The target is the (S)-ureidoglycine aminohydrolase cupin domain-containing protein from Phlebopus sp. FC_14.

Target sequence: MPCHVKKAQSLFPTLTPVIHTFAIQELLGHAEKENPATFGIFTIDGGNPTSYNKLPFHGFVVVTEGQGFVEDLDKPGQSTTMEVGDILHVHPGTSFRWGSTTKCKGFYVHLKALGDPVFVNGLY

Starting antibody Fv, with heavy (HC) and light (LC) chains each numbered sequentially: VH: EVQLVESGGNLVQPGGSLRLSCEVSGFTLKNYPMSWVRQAPGQGLEWLSIIKRDGKIHYAESVKDRFTISRPDSKNTLYLQMNSLRAEDTGTYFCARYELTRKEMKTVWGQGTTVTVSS VL: DIQMTQSPSSLSASVGDRVTITCQASQDVVQFLNWYQQKPGKAPKLLIYGFDFLATGVSSKFSGSGSGTHFTLTISSLQPEDIATYYCQQIIYKSFSFGGGTKVEIK

Structure prediction before any mutation:
């Protein structure tokens, strides 16, 4: 399919939780061996932050509503606020922590095959 | 008021078969991941199987090919069909519901039903 | 299947003691680790999910920590009502294996 538009805005209330404060949904992408990519949307509710140990791919995040924060766990105590329009790049091998004191929404790109499980608990 | 009630536990001989039931009330069964977990006398918990909301099923290696989990659409009852039973299958069998919402994670468990496999 | 190894398998401690139980996974389970309390003759009760979130109605004397493959459950001040067996469980992939359990008793 040469062009594929996914209407994402109405999907934000329906995201599957990874943990109660963090939910994602993969929307678009491909699983080709060269340059795989997955685009999705996320929400973060106020509350306890979430972490990931040693991300195995490049991750990119754009905040579209609210604000969040991110912390590199190799530099603990150095949290960076993310606001609307801010772009985050998480390099492979990075351990990091993220959350929001209120609410945060946005889009992400993971340089991984669409459908490969990451940030998905086994319940869903 | 969410409830899970297991039944069908019995004394059976090795090589026999048994079907356990988990009747649920207060929720629609197919909307939640459901699991069977057993516990031999004096031993730890052993996860056996899960059926997810989308119908995907997974089994522990110890019971794969002998046990079958099911949830027929016409009933609000989870089943565990157990074939080729062995002495090590003796124990209390629980059904469990998992739930993860935007507020919390919950589990709901039945009281268990006892299976004894002996000559 | 992911193997979950708990230690110790049993322990005995005095009232008021701080108790720590460990759980190690054979593969990275990220944060998808639960802790349960089970009293004799009863079904398990969820204490902690996502390695460090308290379940609703659970005392704050219970806490979880860890990440990846190594996790701990801590009871800050052991009381008689905490006599039970404690289990970790991973829920990351296709199997939901439990640890072998840790039986906690009071001296």
């Amino acid at each position: 399919m040469p062009c594929h538009v996914k209407k994402a805005q109405s999907l934000f209330p329906t995201l599957t939780p990874v943990i109660h404060t963090f939910a994602i949904q993969e929307l678009l992408g491909h699983a080709e061996k060269e340059n795989p990519a997955t685009f999705g949307i996320f929400t973060i509710d106020g509350g306890n932050p979430t972490s990931y140990n040693k991300l195995p791919f490049h991750g990119f995040v754009v905040v579209t509503e609210g604000q969040g924060f991110v912390e590199d766990l190799d530099k603990p105590g150095q949290s960076t606020t993310m606001e609307v329009g801010d772009i985050l790049h998480v390099h492979p091998g990075t351990s990091f922590r993220w959350g929001s004191t209120t609410k945060c929404k946005g889009f992400y790109v993971h340089l991984k095959a669409l459908g490969d499980p990451v940030f998905v608990n086994g319940l869903y | 008021e969410v409830q899970l009630v297991e039944s069908g536990g019995n004394l059976v001989q090795p090589g026999g078969s048994l079907r356990l039931s988990c009747e649920v009330s207060g929720f629609t069964l197919k909307n939640y991941p459901m699991s069977w977990v057993r516990q031999a006398p004096g031993q730890g918990l052993e996860w056996l199987s899960i059926i997810k909301r989308d119908g995907k099923i997974h089994y522990a290696e110890s019971v794969k090919d002998r046990f079958t989990i099911s949830r027929p659409d016409s009933k609000n009852t989870l089943y565990l069909q157990m074939n080729s039973l062995r002495a090590e299958d003796t124990g209390t069998y629980f059904c469990a519901r998992y739930e993860l919402t935007r507020k919390e994670m919950k589990t709901v468990w039945g009281q268990g039903t006892t299976v004894t496999v002996s000559s | 299947d992911i193997q979950m190894t708990q230690s110790p398998s049993s322990l005995s401690a005095s009232v008021g003691d701080r108790v720590t139980i460990t759980c190690q996974a054979s593969q990275d389970v990220v944060q998808f680790l639960n802790w349960y309390q089970q009293k004799p003759g009863k079904a398990p009760k969820l204490l902690i999910y996502g390695f460090d979130f308290l379940a609703t109605g659970v005392s704050s004397k219970f806490s979880g920590s860890g990440s990846g493959t190594h996790f701990t459950l801590t009871i800050s001040s052991l009381q008689p009502e905490d006599i039970a067996t404690y289990y970790c469980q991973q829920i990351i992939y296709k199997s939901f294996s439990f640890g072998g359990g840790t039986k906690v008793e009071i001296k």

Nothing here is measured in the laboratory: all structures and effects are computed predictions.

The first step is HC Leu100Met/Arg102Ser. Applied to the starting design, which is the initial template, it is predicted to disfavor binding. Both residues lie in CDR-H3. HC Leu100 rests against target Pro17, Ile19, His20 and Tyr124, while HC Arg102 touches target Pro17, hydrogen-bonds to Thr43 and forms a salt bridge with Asp45. Serine cannot keep that salt bridge, but the variant has no reliable modelled pose, so the cause is uncertain. The template is unchanged.

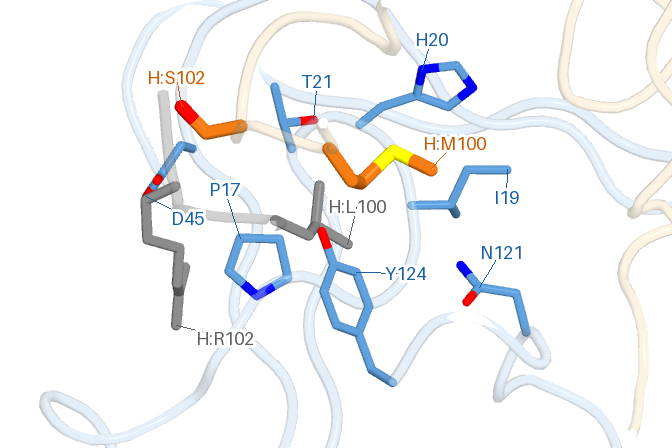
HC Leu100Met/Arg102Ser near target Pro17, Ile19, Asp45 and Tyr124, with old side chains gray, new ones orange and target residues blue. These views use one predicted model apiece and draw its polar contacts as dashes; the text follows the consensus of the predictions, so the two can differ.

In step 2, HC Tyr98Arg/Leu100Ile seems to diminish predicted affinity sharply. In the template, HC Tyr98 of CDR-H3 lies against target Leu123. Arginine would bring a charge to that nonpolar contact, and isoleucine would branch close to the HC backbone that bonds to target Tyr124. Either could be costly, but the variant cannot be placed with confidence. Both edits are dropped.

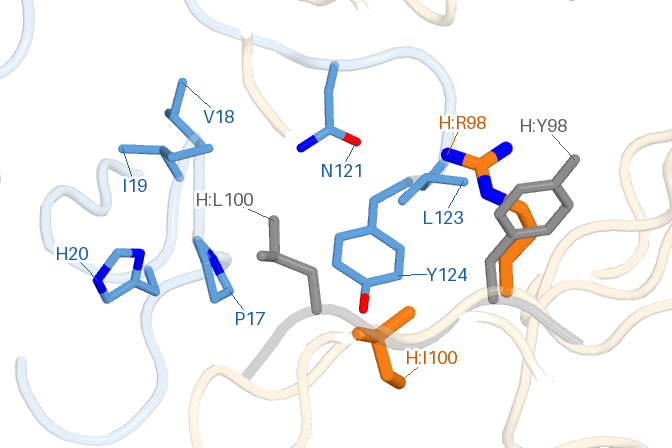
HC Tyr98Arg/Leu100Ile, laid onto the template's pose, near target Ile19, His20, Leu123 and Tyr124.

Step 3, HC Glu104Val, makes predicted binding weaker. This CDR-H3 glutamate only grazes target His20, and the variant's pose is uncertain, so the contacts do not explain the loss. A branched, nonpolar residue may alter the loop's preferred shape. The glutamate stays.

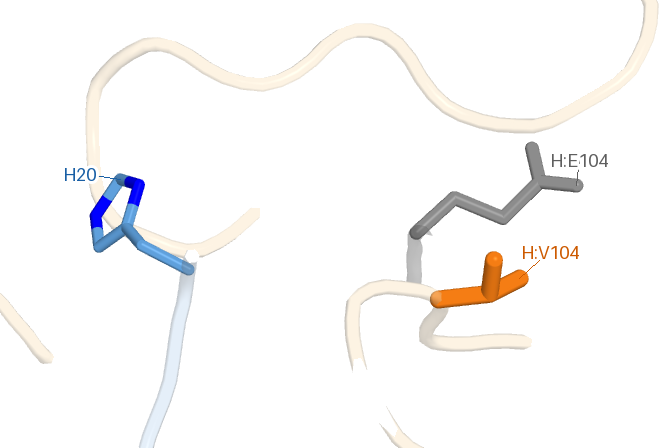
HC Glu104Val beside target His20.

The step 4 variant, LC Asp28Glu/Phe51Pro/Phe53Arg/Ile91Asn, is expected to show weaker binding than the template. LC Asp28 and Phe51 make only marginal contact. LC Phe53 in CDR-L2, however, covers target Ile19, His20 and Asn48, and LC Ile91 in CDR-L3 meets target Leu123 and bonds backbone to backbone with Gly122. Polar replacements may suit those sites poorly, and proline may distort CDR-L2. No dependable pose emerges to test these ideas, and none of the edits is kept.

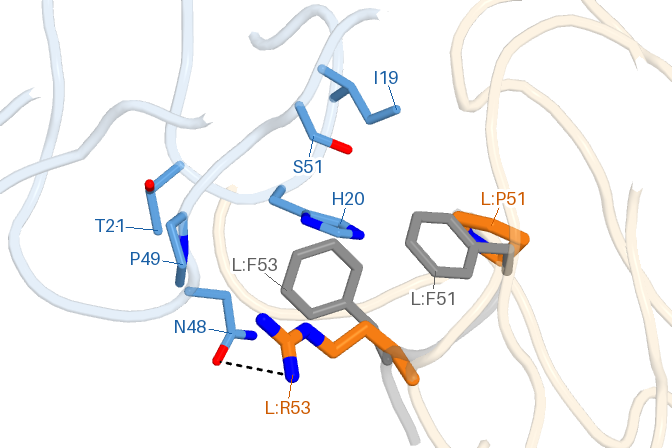
LC Phe51Pro and Phe53Arg near target Ile19, His20, Asn48 and Ser51.

Step 5 is LC Gln31His/Ile92Arg, and what it does to predicted binding is essentially nothing. In CDR-L1, LC His31 settles against target Thr50, which the glutamine only brushes. In CDR-L3, LC Arg92 retains the backbone hydrogen bond with target Gly122 and adds a hydrogen bond to Tyr52. These extra contacts bring no evident net benefit, and the starting design remains the template.

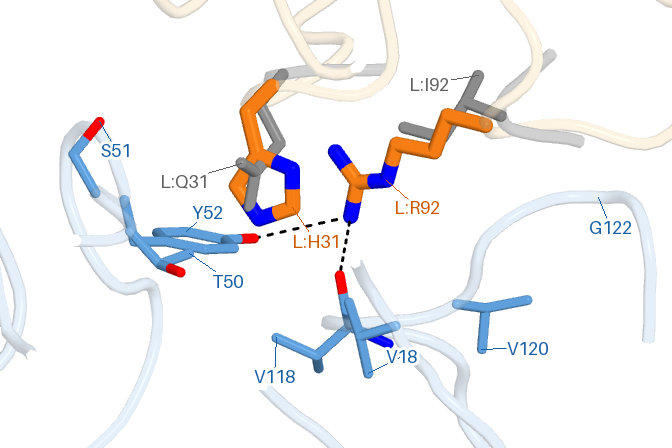
LC Gln31His/Ile92Arg near target Thr50, Tyr52, Val120 and Gly122.

Step 6 combines HC Arg102Ser with LC Val30Gly/Ile92His/Phe96Leu. Applied to the template, the set is predicted to favor binding strongly. HC Ser102 gives up the arginine's contacts with target Pro17, Thr43 and Asp45 for a backbone-to-backbone hydrogen bond with target Asn48, which the backbone of HC Lys103 now also engages. LC His92 keeps the bond to target Gly122, lies against Pro117, Val118 and Val120, and hydrogen-bonds to the Val120 backbone. Its flat, polar ring plausibly suits a stretch that offers both nonpolar side chains and exposed backbone.

The smaller LC Gly30 largely releases target Tyr52. LC Leu96 leaves target Gly122 but stays on Leu123, where HC Ile50 and Lys52 join it. The step cannot assign credit to any one edit, and HC Arg102Ser also appears in the less favorable step 1 variant, so its surroundings may matter. All four edits enter the template.

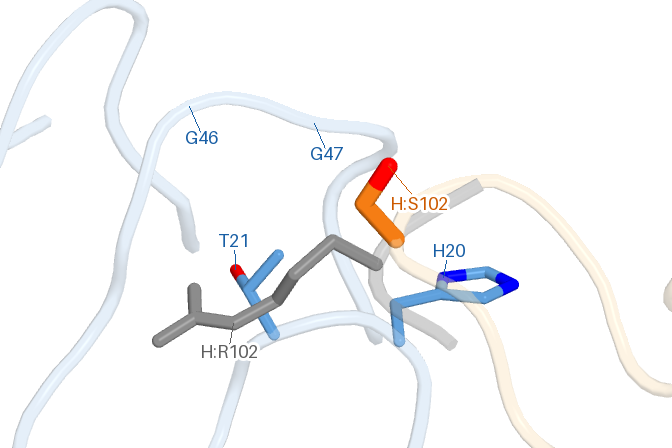
HC Arg102Ser, with the old binder laid onto the new pose, near target His20, Thr21, Gly46 and Gly47.

In step 7, HC Ser102Thr seems to diminish modelled affinity greatly. The threonine contacts target Thr21 and hydrogen-bonds to Asp45, but the backbones of HC residues 102 and 103 no longer bond to target Asn48. HC Lys52 also loses its hydrogen bond to target Gly122. The added methyl group appears to favor a different seating of the loop, and serine is retained.

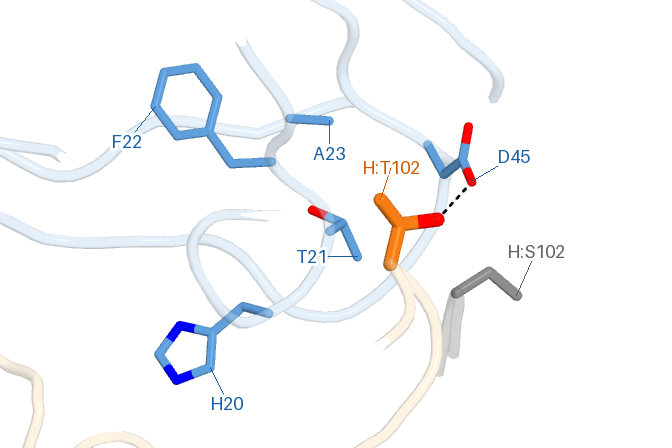
HC Ser102Thr, with the old binder laid onto the new pose, near target His20, Thr21 and Asp45.

Step 8, HC Leu100Met/Thr107Val, makes predicted binding stronger. HC Met100 preserves the leucine's contacts with target Ile19 and Tyr124, including the backbone hydrogen bond, and also reaches His20. HC residue 107, also in CDR-H3, has no stable target contact in either form. Target Ile19 exchanges LC Tyr49 for LC Phe32 as a neighbor. Methionine's longer, flexible chain may fit this pose better, although an indirect effect of the valine cannot be excluded. Both edits are carried forward, so the template now holds the pair rejected in step 1, in a different background.

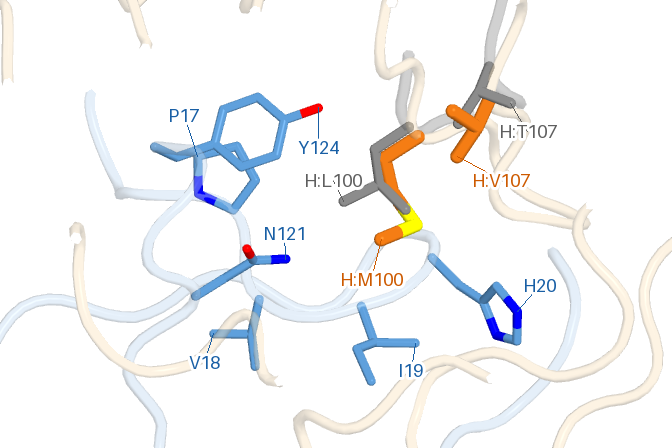
HC Leu100Met/Thr107Val, shown with target Pro17, Ile19, His20 and Tyr124.

The step 9 variant, LC Phe32Tyr, is expected to bind much more weakly than the template. LC Phe32 in CDR-L1 sits in a largely nonpolar patch formed by target Val18, Ile19, Phe119, Val120 and Asn121. Tyrosine retains only Ile19 and Asn121, and the hydrogen bonds from HC Lys52 to target Gly122 and from HC Ser102 to target Asn48 disappear. The patch probably cannot accommodate a hydroxyl without shifting the Fv. Phenylalanine stays.

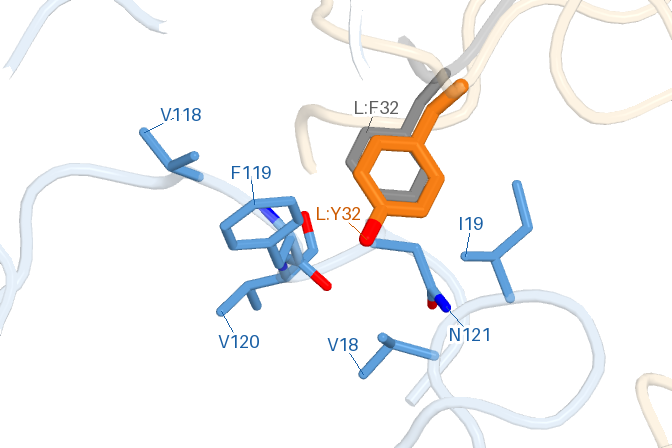
LC Phe32Tyr among target Val18, Ile19, Phe119, Val120 and Asn121.

Step 10 joins HC Ile57Thr/Met100Leu to LC His92Tyr/Ser95Thr, and its predicted effect on binding is to reduce it substantially. LC Tyr92 holds the backbone bond with target Gly122 but loses the histidine's contacts with Pro117, Val118 and Val120, perhaps because the larger ring does not fit. HC Leu100 falls short of target His20, and HC Ser102 loses its bond to target Asn48. HC residue 57 and LC residue 95 make no lasting target contact before or after, which makes the other two edits the likelier causes. The set is discarded.

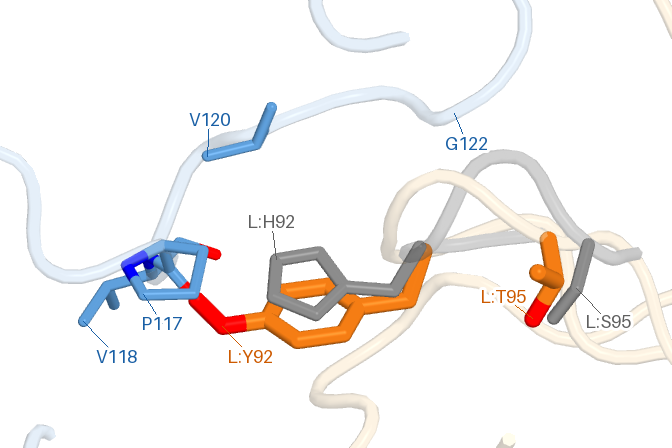
LC His92Tyr and Ser95Thr, shown with target Pro117, Val118, Val120 and Gly122.

Applied to the template in step 11, HC Thr101Ile is predicted to disfavor binding. The CDR-H3 threonine scarcely meets target His20, whereas isoleucine nestles against target Pro17 and Tyr124. Its neighbors lose ground, however: HC Met100 leaves target His20, and HC Ser102 and Lys103 respectively lose their hydrogen bond and packing with target Asn48. The new nonpolar contact may pull the loop out of a better arrangement, and the edit is not kept.

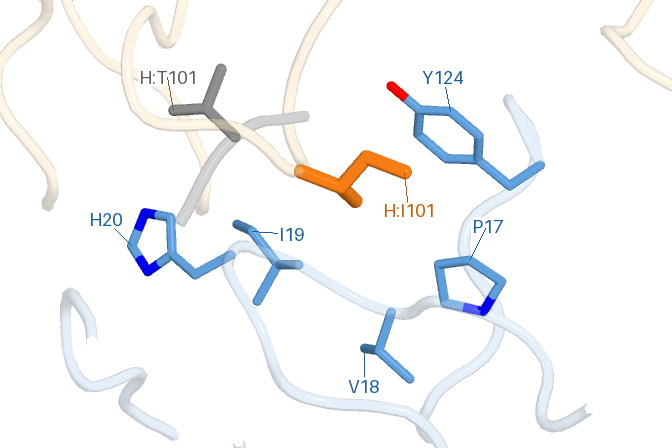
HC Thr101Ile near target Pro17, His20 and Tyr124.

In step 12, HC Ser102Arg seems to diminish computed affinity by a wide margin. The restored arginine regains its salt bridge with target Asp45, but HC residues 102 and 103 both detach from target Asn48. This reversion isolates one edit from step 6 and supports a role for serine in the present background. A small side chain that lets the backbone approach the target appears to be worth more than the charge pair. The template keeps serine.

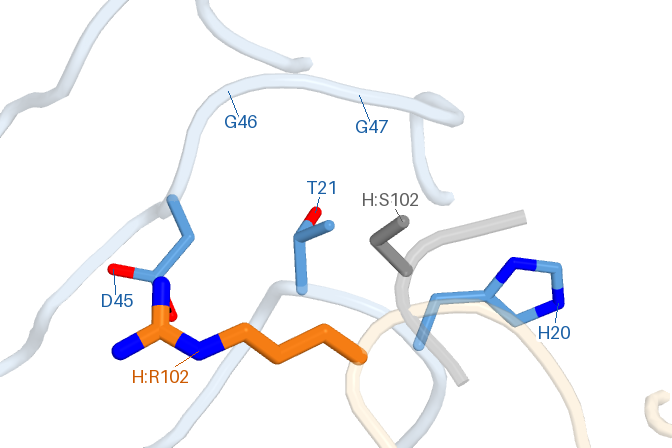
HC Ser102Arg near target Thr21, Asp45, Gly46 and Gly47.

Step 13, LC Phe51Leu, makes modelled binding stronger. Both side chains at this CDR-L2 position contact target Asn53. The difference appears at nearby LC Gln31, which gains packing against target Ser51 and a hydrogen bond to the backbone of target Asn53. The smaller leucine may leave CDR-L1 room to settle onto this strand. The edit joins the template.

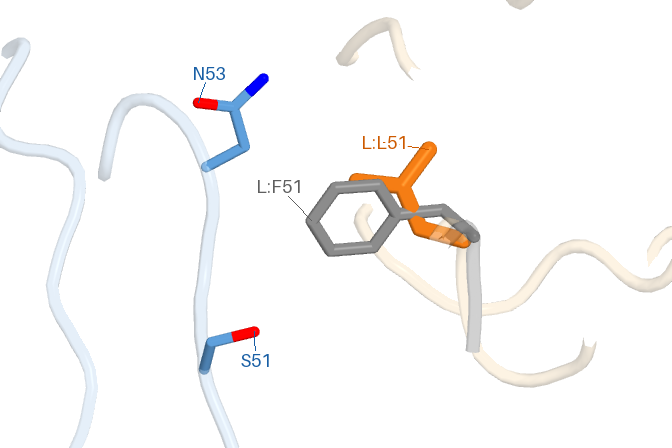
LC Phe51Leu beside target Ser51 and Asn53.

The step 14 variant, HC Tyr98Trp/Lys103Gly with LC Gly50Glu/Leu96Ser, is expected to show far weaker binding than the template. HC Tyr98 and LC Leu96 both touch target Leu123, HC Lys103 engages target Asn48, and LC Gly50 skims target Ile19. The edits could reshape the pocket for target Leu123, loosen CDR-H3 and put a charge beside a nonpolar residue. Without a trustworthy pose these remain possibilities, and the template stands.

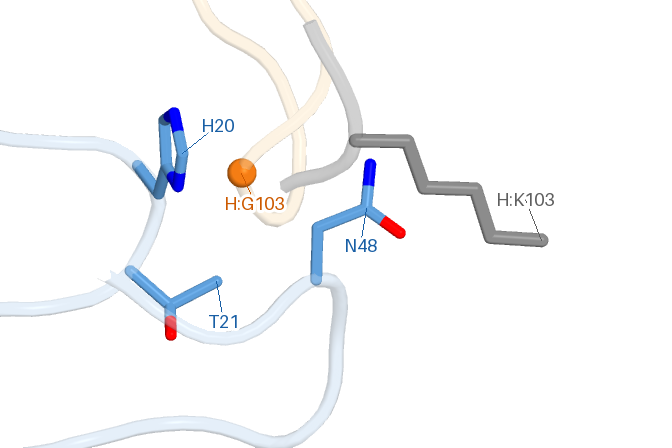
HC Lys103Gly near target His20, Thr21 and Asn48.

Step 15 pairs HC Lys52Val with LC Gln31Tyr, and what the pair does to predicted binding is reduce it severely. HC Lys52 in CDR-H2 hydrogen-bonds to the backbone of target Gly122 and lies along Leu123 and Tyr124. LC Gln31 hydrogen-bonds to the backbone of target Ser51 and Asn53. Valine lacks the lysine's reach and donor group, and tyrosine is a poor mimic of an amide, so both sites may suffer. The variant's placement is unresolved, and neither edit is adopted.

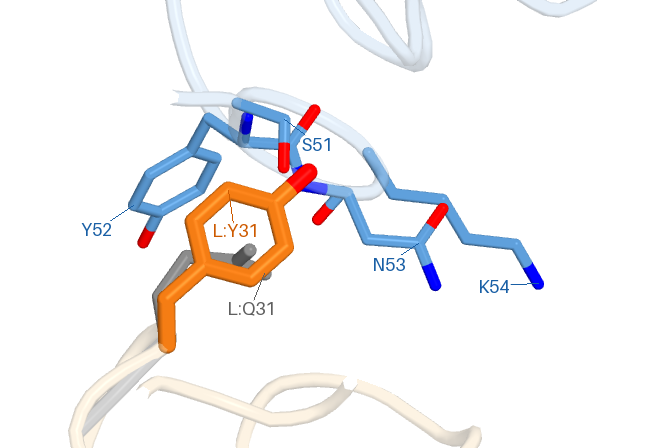
LC Gln31Tyr, laid onto the template's pose, near target Ser51, Tyr52, Asn53 and Lys54.

Applied to the template in step 16, HC Met100Leu/Ser102Thr is predicted to disfavor binding strongly. HC Leu100 trades target His20 for Pro17, and HC Thr102 again turns to target Thr21 and Asp45. HC Lys103 forms a salt bridge with target Asp45 but loses its hold on Asn48. The resemblance to step 7 suggests that threonine accounts for much of the loss. Both edits are dropped.

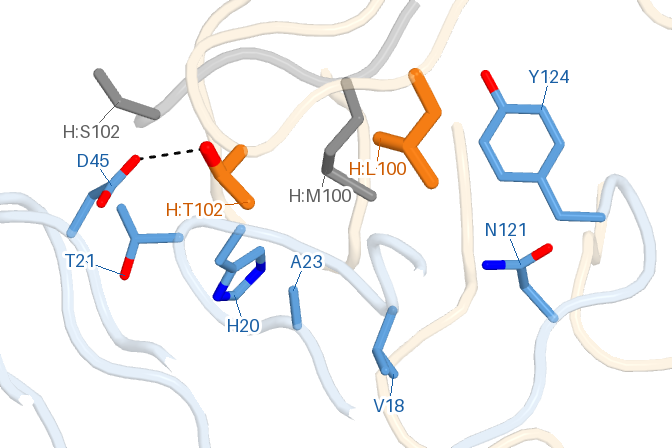
HC Met100Leu/Ser102Thr near target His20, Thr21, Asp45 and Tyr124.

The best design is the template from step 13, which carries HC Leu100Met/Arg102Ser/Thr107Val and LC Val30Gly/Phe51Leu/Ile92His/Phe96Leu. Its interface is modelled with confidence, and its predicted binding is far better than that of the starting design.

Final sequence: VH: EVQLVESGGNLVQPGGSLRLSCEVSGFTLKNYPMSWVRQAPGQGLEWLSIIKRDGKIHYAESVKDRFTISRPDSKNTLYLQMNSLRAEDTGTYFCARYEMTSKEMKVVWGQGTTVTVSS VL: DIQMTQSPSSLSASVGDRVTITCQASQDVGQFLNWYQQKPGKAPKLLIYGLDFLATGVSSKFSGSGSGTHFTLTISSLQPEDIATYYCQQIHYKSLSFGGGTKVEIK

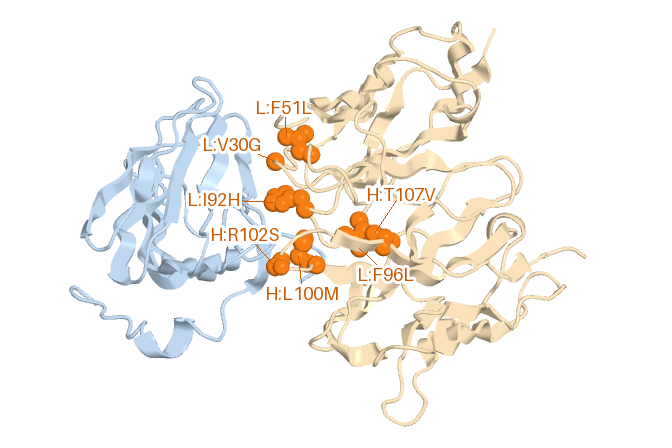
The whole final complex, with the target pale blue, the binder pale orange and side chains that differ from the start as orange spheres.

The predictions favor a binder that encloses the target's C-terminal segment, covers target Ile19 and His20, and forms hydrogen bonds along target Asn48 to Asn53. Target Leu123 is surrounded by largely nonpolar side chains from HC Pro33, Ile50, Tyr98 and Met105 and LC Leu96, while the long HC Lys52 and the CDR-L3 backbone secure target Gly122. Single edits support a ring without a hydroxyl at LC 32, a small serine at HC 102, threonine over isoleucine at HC 101, and leucine over phenylalanine at LC 51. Combined edits suggest, less firmly, a compact polar ring at LC 92, a flexible methionine at HC 100 and a hydrogen-bonding glutamine at LC 31.

In this background, the predictions argue against tyrosine at LC 32 and against threonine or arginine at HC 102. More broadly, they disfavor edits that draw CDR-H3 away from target Asn48, even when these gain a nonpolar contact or a salt bridge with target Asp45.